The binder covered a stretch of β-strands and their neighboring loops on a lipocalin-like domain-containing protein from Phocaeicola. This surface mixes exposed hydrophobic side chains with polar and charged ones. The binder was a 75-residue minibinder that met it mainly through three helices and a C-terminal loop. Nothing here rests on binding measurements, as every structure and effect was predicted.

Target: MKKLKIKTYIKLLIILLLINGCEKAPMNNQIEGMWKLEEYTTHEDQITHTCERIYYSIQLWMVEIAEKQGPHGYKSSIGRFIYEENTNKIIMKDFYYRSWTTDNKEATIIEDLKPYGLNNLESIFEIIDINKNNLVLRSDYATLRFTRF

Starting binder: DLEEKRFKILLKKFEKAIEENKDDEEEVKKIAKEYAHFMSMLISYATAKNAKKILKLAKEAFEKYGLEFYFEENQ

Here is the predicted structure of the unmutated complex.
Amino acid sequence: MKKLKIKTYIKLLIILLLINGCEKAPMNNQIEGMWKLEEYTTHEDQITHTCERIYYSIQLWMVEIAEKQGPHGYKSSIGRFIYEENTNKIIMKDFYYRSWTTDNKEATIIEDLKPYGLNNLESIFEIIDINKNNLVLRSDYATLRFTRF
Amino acid sequence: DLEEKRFKILLKKFEKAIEENKDDEEEVKKIAKEYAHFMSMLISYATAKNAKKILKLAKEAFEKYGLEFYFEENQ
């Protein structure tokens, strides 16, 4: 009888912890959306590169980088978006040129990532600032400044 | 299936956003464009088999609110 009641209380505690864990849902709601890349500052030379019509779209563990109706003709890519809550870091990696589906995917080369302020096939960012309208990400290569689109 | 699970999450977000704003026609148009983009991202990130299924479900979801879904090709 005591063992049965204890198991019931343990199940209730587990359910309560699961509910509280859901309330601790990650920063996904703040960071998901369309973000216009306004500029990036390369750390080595401290040069700020003003961007025109460049967008990062973050949704459901995906990131798309694209130029939308802009003058350069930069190729668009889609890849993985990972938020590591314990370290408050973002990883963007495994970019493929955006196509209809992944069945004939082609891996994006580094030269086509560079116009987006990326210098590696895998980019790791610290979140420097995030609010409803602004996002600032810092990698070892550059600091990227976004406004919510 | 992870791709289908992702779509169901996105669909719930879309329906909530539309229901909360359905008296504002301009906001509904904005939401529809935004979520057509997100659903198109999901289709582009899926296998061809799952992409066809998601495309059908996206069209049905938009039609429920008198909207038309077009796959957003990235230019």
């Amino acid at each position: 009888m005591k063992k049965l009641k204890i198991k019931t209380y343990i199940k209730l505690l587990i359910i309560l912890l699961l509910i509280n864990g859901c309330e601790k849902a990650p920063m996904n709601n703040q960071i998901e959306g369309m973000w216009k890349l306004e500029e990036y500052t390369t750390h080595e030379d401290q040069i700020t590169h003003t961007c025109e019509r460049i967008y990062y779209s973050i949704q459901l563990w995906m990131v798309e980088i694209a130029e939308k109706q802009g003058p350069h003709g930069y190729k668009s890519s889609i890849g993985r978006f990972i938020y590591e809550e314990n370290t408050n870091k973002i990883i963007m990696k495994d970019f493929y040129y955006r196509s209809w589906t992944t069945d004939n995917k082609e891996a994006t080369i580094i030269e086509d990532l560079k116009p987006y302020g990326l210098n590696n096939l895998e980019s790791i960012f610290e979140i420097i600032d995030i609010n409803k309208n602004n996002l600032v990400l810092r990698s070892d290569y550059a600091t990227l400044r976004f406004t919510r689109f | 299936d992870l791709e289908e699970k992702r779509f169901k999450i996105l669909l719930k977000k879309f329906e909530k956003a539309i229901e909360e704003n359905k008296d504002d026609e301009e906001e509904v148009k904005k939401i529809a464009k935004e979520y057509a983009h997100f659903m198109s991202m999901l289709i582009s990130y899926a296998t061809a088999k799952n992409a066809k299924k998601i495309l059908k479900l996206a069209k049905e979801a938009f039609e429920k609110y008198g909207l038309e879904f077009y796959f957003e090709e990235n230019q």

Each mutant was made from the best design so far, called the reference, and compared with it. The starting binder was the first reference.

## Gln75Asn

Relative to the reference, Gln75Asn was predicted to bind about the same. The binder's last residue had only grazed the target's Glu67, and the shorter asparagine made no lasting contact, so there was apparently little to lose. The reference stayed.

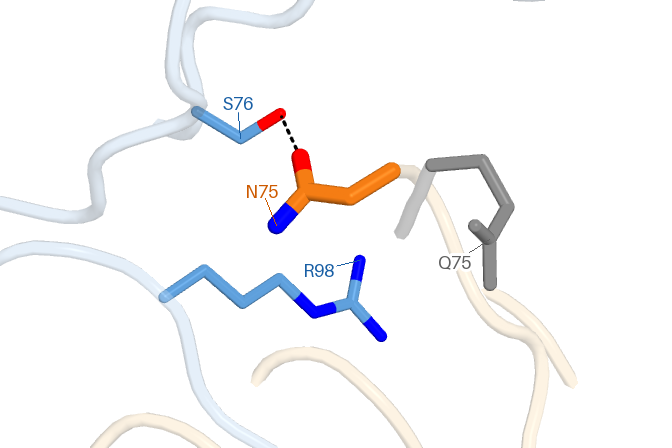
Gln75Asn near the target's Ser76 and Arg98, with the old side chain in gray, the new one in orange and target residues in blue. These views use one predicted model apiece and draw its polar contacts as dashes; a bond that most other predictions lack is treated as absent in the text.

## Leu10Ile

By the model's reckoning, Leu10Ile was a weaker binder than the reference, and it was dropped. Both side chains lay against the target's Gln59 and Leu60 from helix 1. However, hydrogen bonds from the binder's Lys13 to the target's Gln59, and from its His37 to the target's Glu64, disappeared. Isoleucine branches close to the backbone and may have shifted how the helix sat.

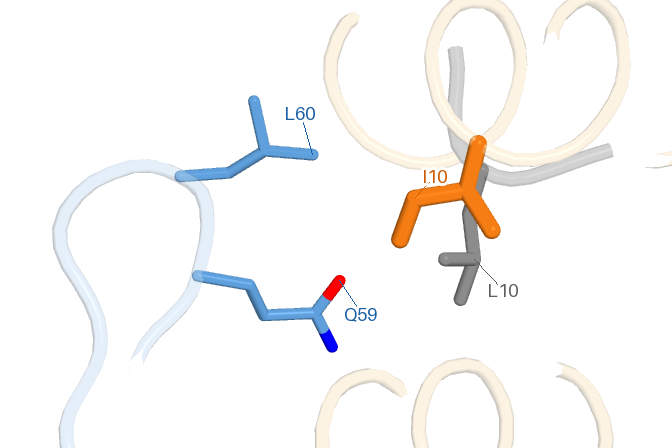
Leu10Ile with the target's Gln59 and Leu60.

## Lys13Gln

The Lys13Gln mutant was predicted to engage the target about as strongly as the reference did, and was not kept. In helix 1, lysine had formed a salt bridge with the target's Glu32 and a hydrogen bond with its Gln59. Glutamine gave up the bridge, kept the hydrogen bond and touched the target's Leu60, suggesting that a positive charge was dispensable.

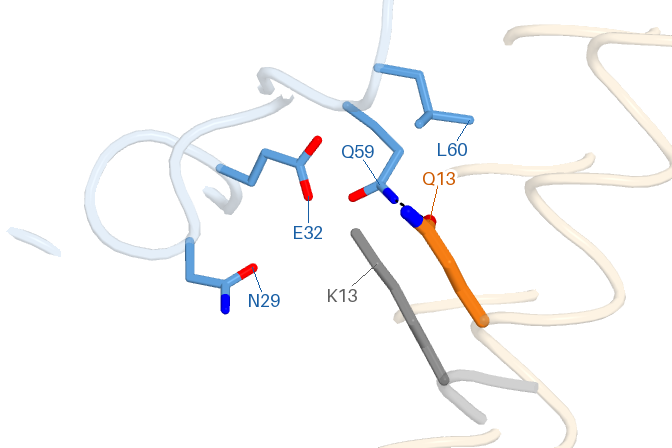
Lys13Gln with the target's Asn29, Glu32, Gln59 and Leu60.

## Lys13Glu

Per the model, Lys13Glu sharply lowered affinity, and it was discarded. The mutant could not be placed on the target with confidence, so its contacts were unknown. Since neutral glutamine had been tolerated, the likely trouble was repulsion between the new carboxylate and the target's Glu32.

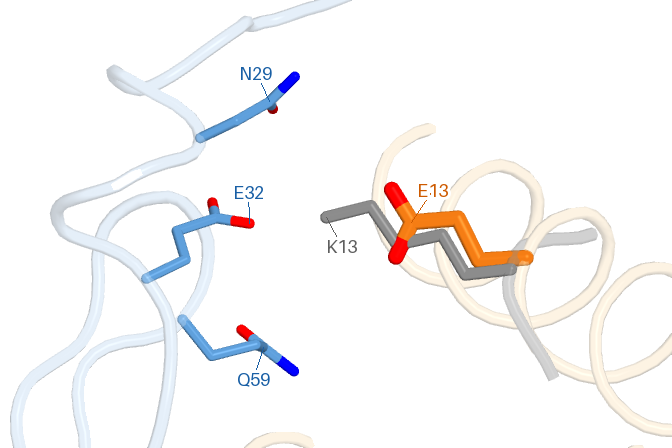
Lys13Glu with the target's Asn29, Glu32 and Gln59.

## Arg6Gln

Set against the reference, Arg6Gln showed superior predicted binding and became the new reference. From helix 1, arginine had hydrogen-bonded to the backbone of the target's Leu60 and rested on Leu60 and Trp61. Glutamine bonded to the backbone of the target's Gln59 instead and extended the packing to Met62. The binder's Leu2 and Lys5 also reached the target's Trp61, although some contacts elsewhere lapsed. The shorter, neutral side chain probably let the helix settle closer.

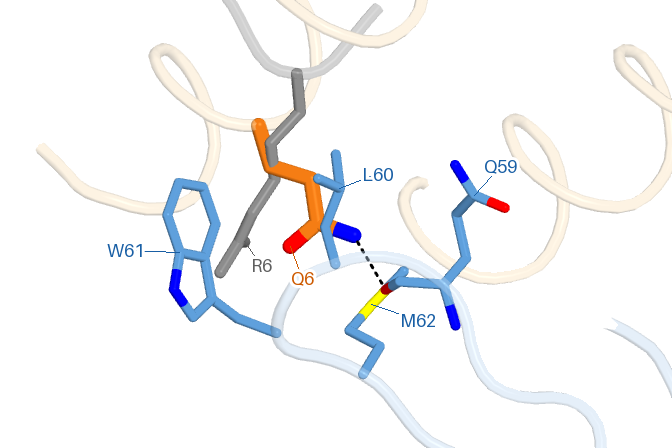
Arg6Gln with the target's Gln59, Leu60, Trp61 and Met62.

## Tyr45His

Compared with the new reference, Tyr45His was predicted to bind less well, and it was set aside. This helix 2 tyrosine had lain across the target's Met62, Ile78, Gly79, Arg80 and Tyr96 and hydrogen-bonded to the Asp94 backbone. Histidine retained only Met62 and Tyr96, forming a hydrogen bond with the latter. Its smaller, more polar ring seemed unable to fill the site.

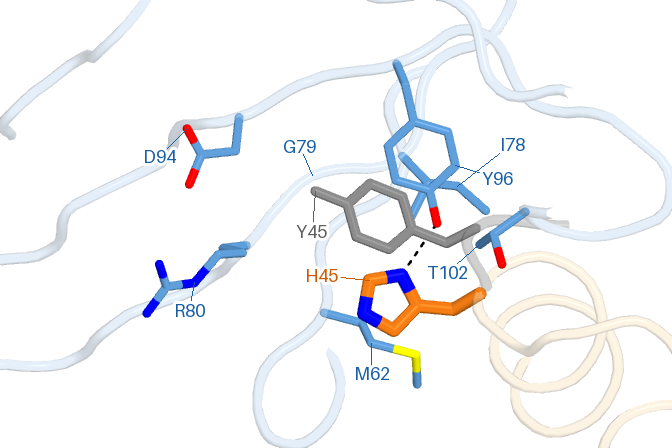
Tyr45His with the target's Met62, Ile78, Gly79, Arg80, Asp94, Tyr96 and Thr102.

## Phe71Ser

The model judged Phe71Ser about as good a binder as the reference, which stayed. Phenylalanine, in the binder's C-terminal loop, had leaned on the target's Trp100, whereas serine held no stable contact. The target's Arg98 traded a hydrogen bond with the binder's Glu72 for one with its Ser40. Either that compensated or the ring had contributed little.

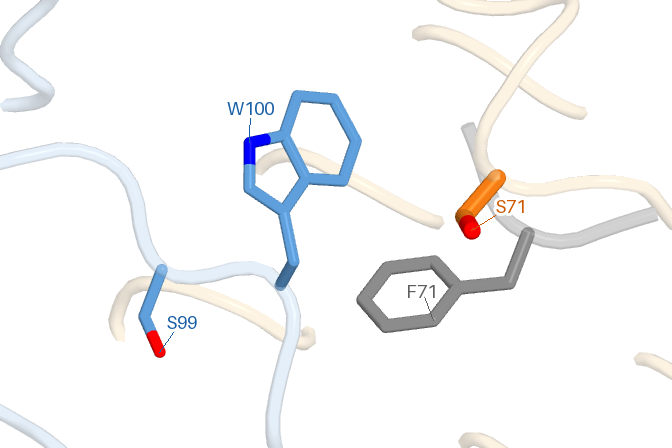
Phe71Ser with the target's Ser99 and Trp100.

## Met41Trp

The Met41Trp mutant engaged the target far less strongly in the prediction and was rejected. From helix 2, methionine had fitted against the target's Ser57, Met62, Val63 and Glu64. Tryptophan lost Val63 and reached Gln59 and Ile78, while the binder's Gln6 lost its hydrogen bond to the target backbone. Touching more residues did not help, probably because the rigid indole crowded a site that suited a flexible chain.

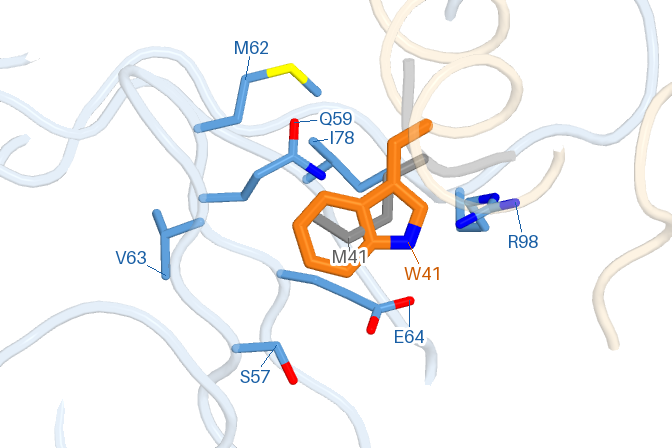
Met41Trp with the target's Ser57, Gln59, Met62, Val63, Glu64, Ile78 and Arg98.

## Gln6Val

According to the model, Gln6Val greatly reduced affinity, so glutamine remained. Valine touched only the target's Trp61, giving up Leu60, Met62 and the hydrogen bond to the Gln59 backbone. A short side chain with no polar tip presumably could not anchor helix 1 in the same way.

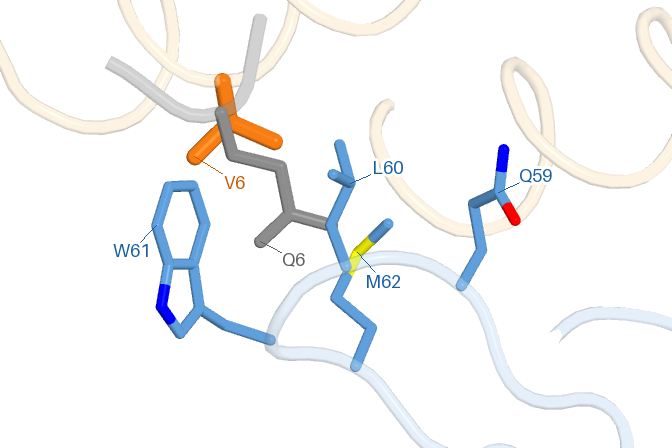
Gln6Val with the target's Gln59, Leu60, Trp61 and Met62.

## Glu73Asn

The computed binding of Glu73Asn was hard to distinguish from that of the reference, and it was not adopted. The loop glutamate had rested against the target's Trp100, while asparagine found no regular partner. That peripheral contact appeared to be worth little.

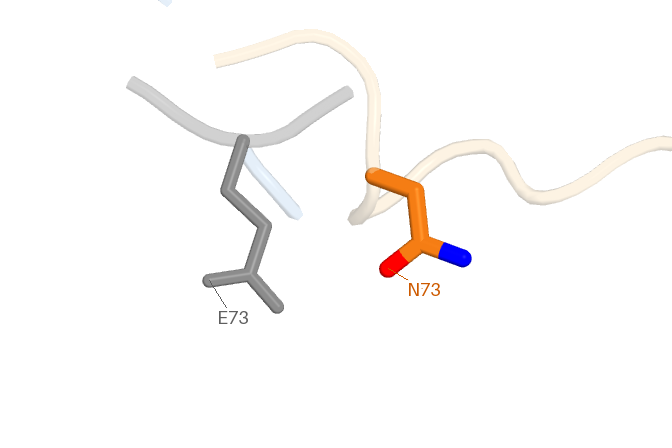
Glu73Asn, with the old binder laid onto the new pose and no target residue close enough to draw.

## Phe71Leu

Relative to the reference, Phe71Leu was expected to bind about the same, and phenylalanine stayed. Like serine, leucine lost touch with the target's Trp100, and the target's Arg98 again switched to the binder's Ser40. With polar and hydrophobic replacements behaving alike, the ring looked optional in this design.

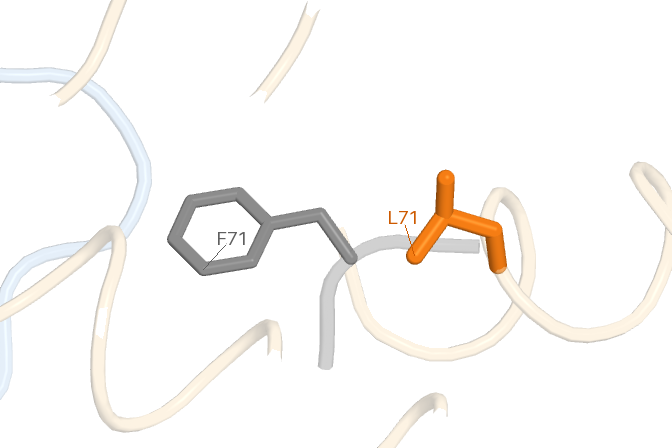
Phe71Leu, with the old binder laid onto the new pose and no target residue close enough to draw.

## Gln6Tyr

By the model's reckoning, Gln6Tyr was a weaker binder and was dropped. Tyrosine still covered the target's Leu60 and Trp61 but lost Met62 and the backbone hydrogen bond. The binder's Leu2 and Lys5 also came away from the target's Trp61. Although tyrosine can form hydrogen bonds, its hydroxyl probably sat too far out to replace the amide.

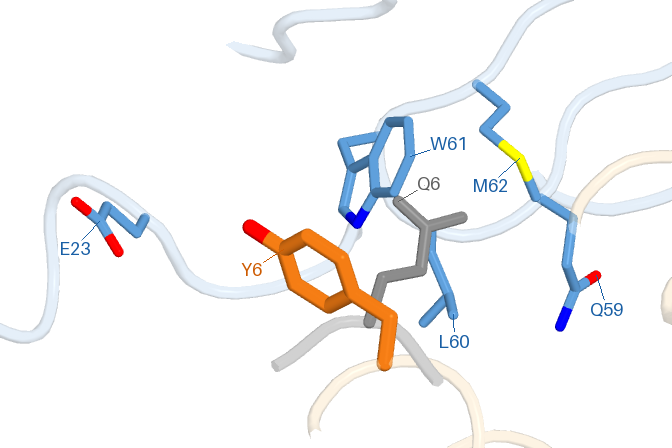
Gln6Tyr with the target's Glu23, Gln59, Leu60, Trp61 and Met62.

## Phe38Trp

The Phe38Trp mutant was predicted to engage the target more strongly and became the reference, carrying Gln6 with it. In helix 2, phenylalanine had touched only the target's Gln59, whereas tryptophan also spread over Gly33 and Ser57. Small residues like these can leave room for a broad ring. The binder's Gln6 also gained a hydrogen bond to the target's Trp61 backbone, which may have helped.

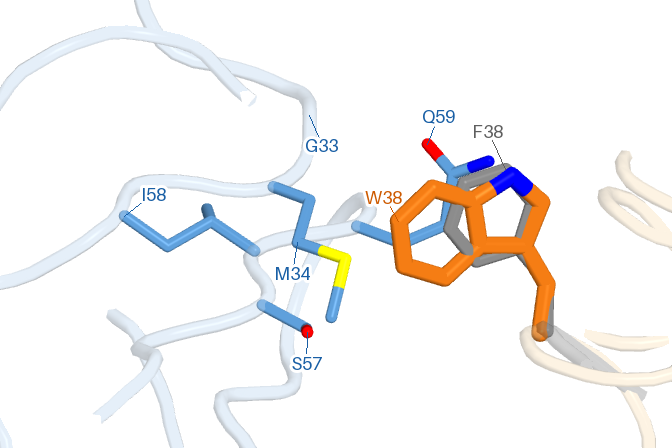
Phe38Trp with the target's Gly33, Met34, Ser57, Ile58 and Gln59.

## Trp38Tyr

Per the model, Trp38Tyr left affinity roughly unaltered, so tryptophan stayed. Tyrosine contacted only the target's Gln59, as phenylalanine had, so the ring's own contacts did not explain the tie. Gains elsewhere may have compensated: the binder's His37 hydrogen-bonded to the target's Ser57, and its Glu72 formed a salt bridge with the target's Arg98.

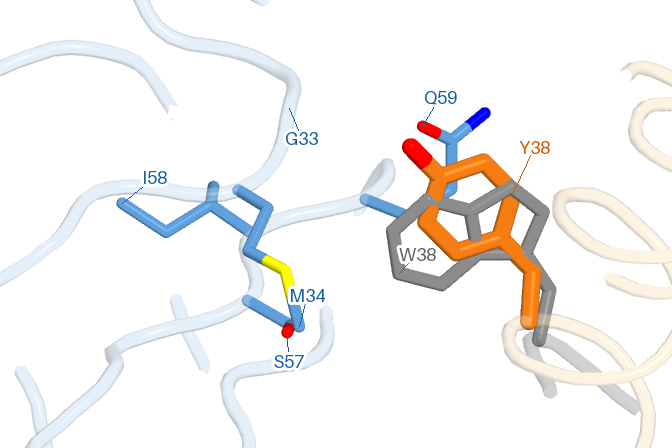
Trp38Tyr with the target's Gly33, Met34, Ser57, Ile58 and Gln59.

## Ser44Asp

Set against the reference, Ser44Asp was superior in predicted binding and was carried forward with Gln6 and Trp38. This helix 2 serine had reached only the target's Ser99. Aspartate formed a salt bridge with the target's Arg98, hydrogen-bonded to the Ser99 side chain and the Ser99 and Trp100 backbone, and touched Ile78. A carboxylate likely suited this loop because it could both pair with arginine and accept bonds from backbone NH groups.

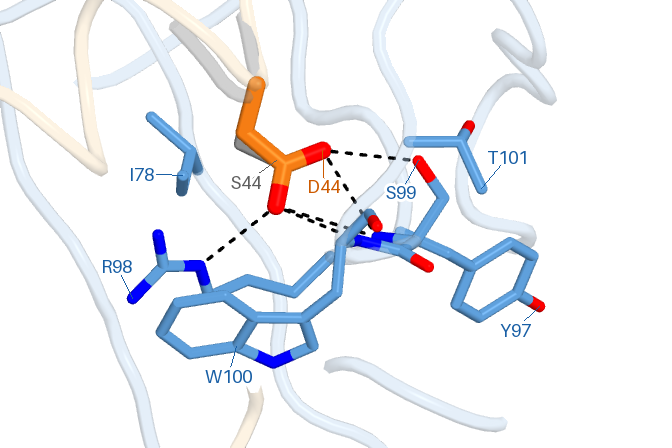
Ser44Asp with the target's Ile78, Tyr97, Arg98, Ser99, Trp100 and Thr101.

## Glu34Arg

Compared with this reference, Glu34Arg was expected to bind about equally well, and it was not kept. Neither side chain made a persistent contact with the target from this spot in helix 2, which probably explained why reversing the charge mattered so little.

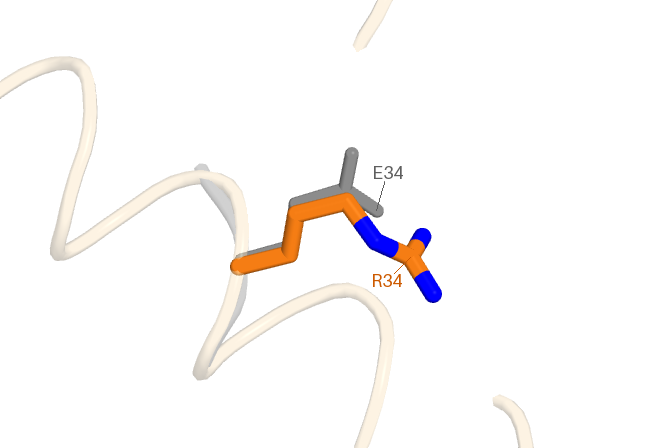
Glu34Arg, with no target residue close enough to draw.

## Gln6Leu

The model rated Gln6Leu a much weaker binder than the reference, and it was discarded. Leucine preserved the packing on the target's Leu60 and Trp61 but could not hydrogen-bond to the Gln59 and Trp61 backbone. The salt bridge from the binder's Glu3 to the target's Arg80 also vanished. As leucine is close to glutamine in size, the result pointed to the amide as the important feature.

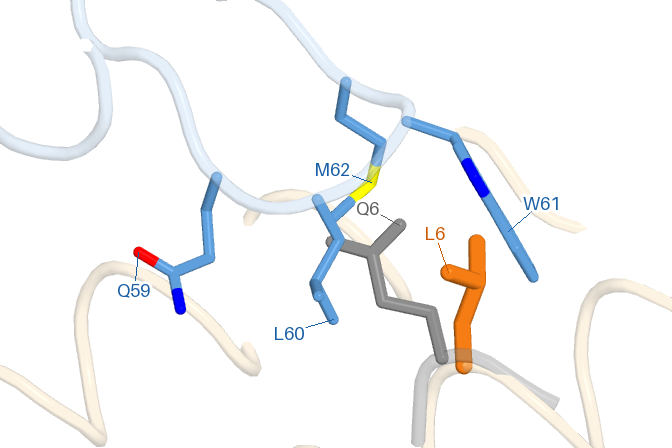
Gln6Leu with the target's Gln59, Leu60, Trp61 and Met62.

## Phe71Tyr

In the prediction, Phe71Tyr engaged the target less strongly, leaving the reference in place. Tyrosine kept the target's Trp100 but lost Thr101, and the binder's Ser40 lost its hold on the target's Arg98 and Trp100. Since removing the ring had been tolerated in an earlier reference, the added hydroxyl may have disturbed its neighbors.

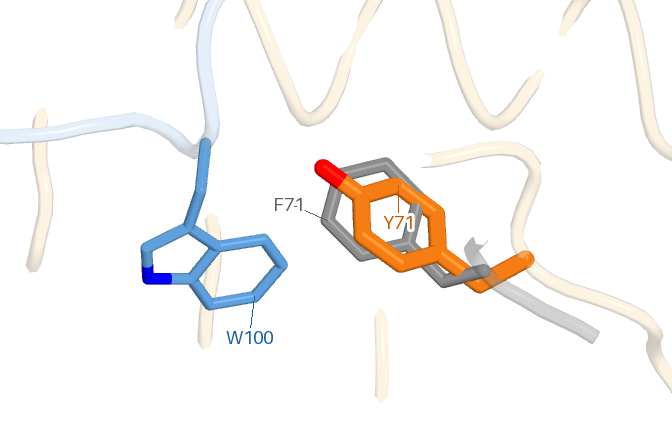
Phe71Tyr with the target's Trp100, the old binder laid onto the new pose.

## Trp38Thr

Per the model, Trp38Thr lowered affinity, and it was not kept. Tryptophan had by then covered the target's Gly33, Ser57, Ile58 and Gln59, while threonine reached only Gln59. The binder's His37 also left the target's Ser57 for Glu64. Tyrosine had been tolerated with just the Gln59 contact, so the loss of aromatic bulk was the likelier cause.

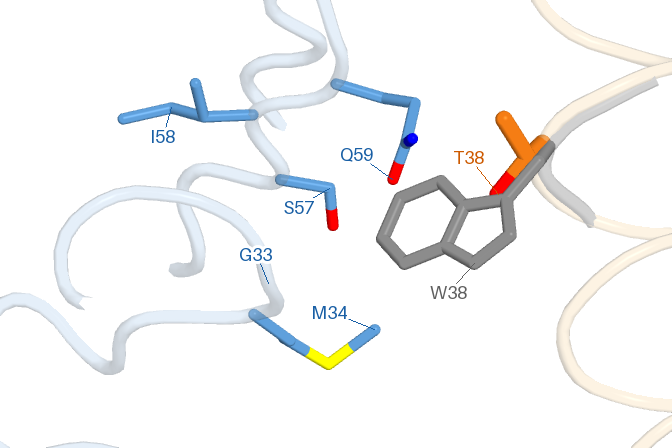
Trp38Thr with the target's Gly33, Met34, Ser57, Ile58 and Gln59.

## What the predictions favored

The best design was Arg6Gln/Phe38Trp/Ser44Asp, which had a confidently modelled interface and was predicted to bind far better than the starting binder.

Final binder: DLEEKQFKILLKKFEKAIEENKDDEEEVKKIAKEYAHWMSMLIDYATAKNAKKILKLAKEAFEKYGLEFYFEENQ

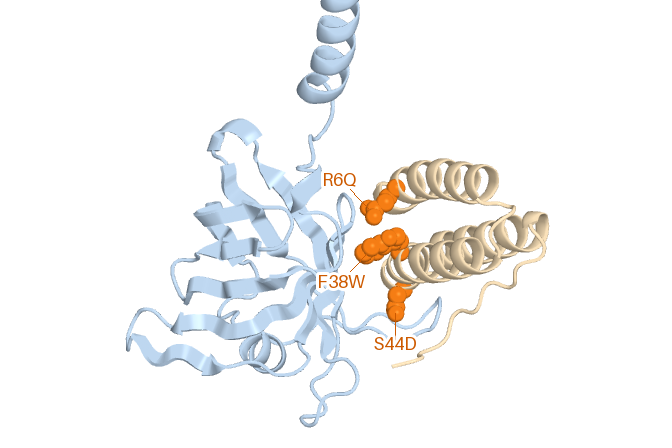
The final complex, with the target in pale blue, the binder in pale orange and the side chains that differ from the start as orange spheres.

In helix 1, the predictions favored glutamine at binder position 6, where it bonded to the target's backbone while lying against Leu60 and Trp61. Arginine, tyrosine and especially valine and leucine fared worse. Position 10 preferred leucine to isoleucine, and position 13, near the target's Glu32, accepted lysine or glutamine.

Helix 2 carried much of the modelled interface. It called for tryptophan or tyrosine at 38, beside the target's Gln59, and flexible methionine at 41, against the target's Met62. Aspartate was favored at 44, facing the target's loop from Arg98 to Trp100, and tyrosine at 45, across the target's Ile78 to Arg80.

Binder positions 34, 73 and 75 were indifferent to the changes tried, and 71 tolerated smaller residues. The predictions argued against a negative charge at 13, a purely hydrophobic side chain at 6, a bulky ring at 41, small replacements at 38 or 45, and tyrosine at 71.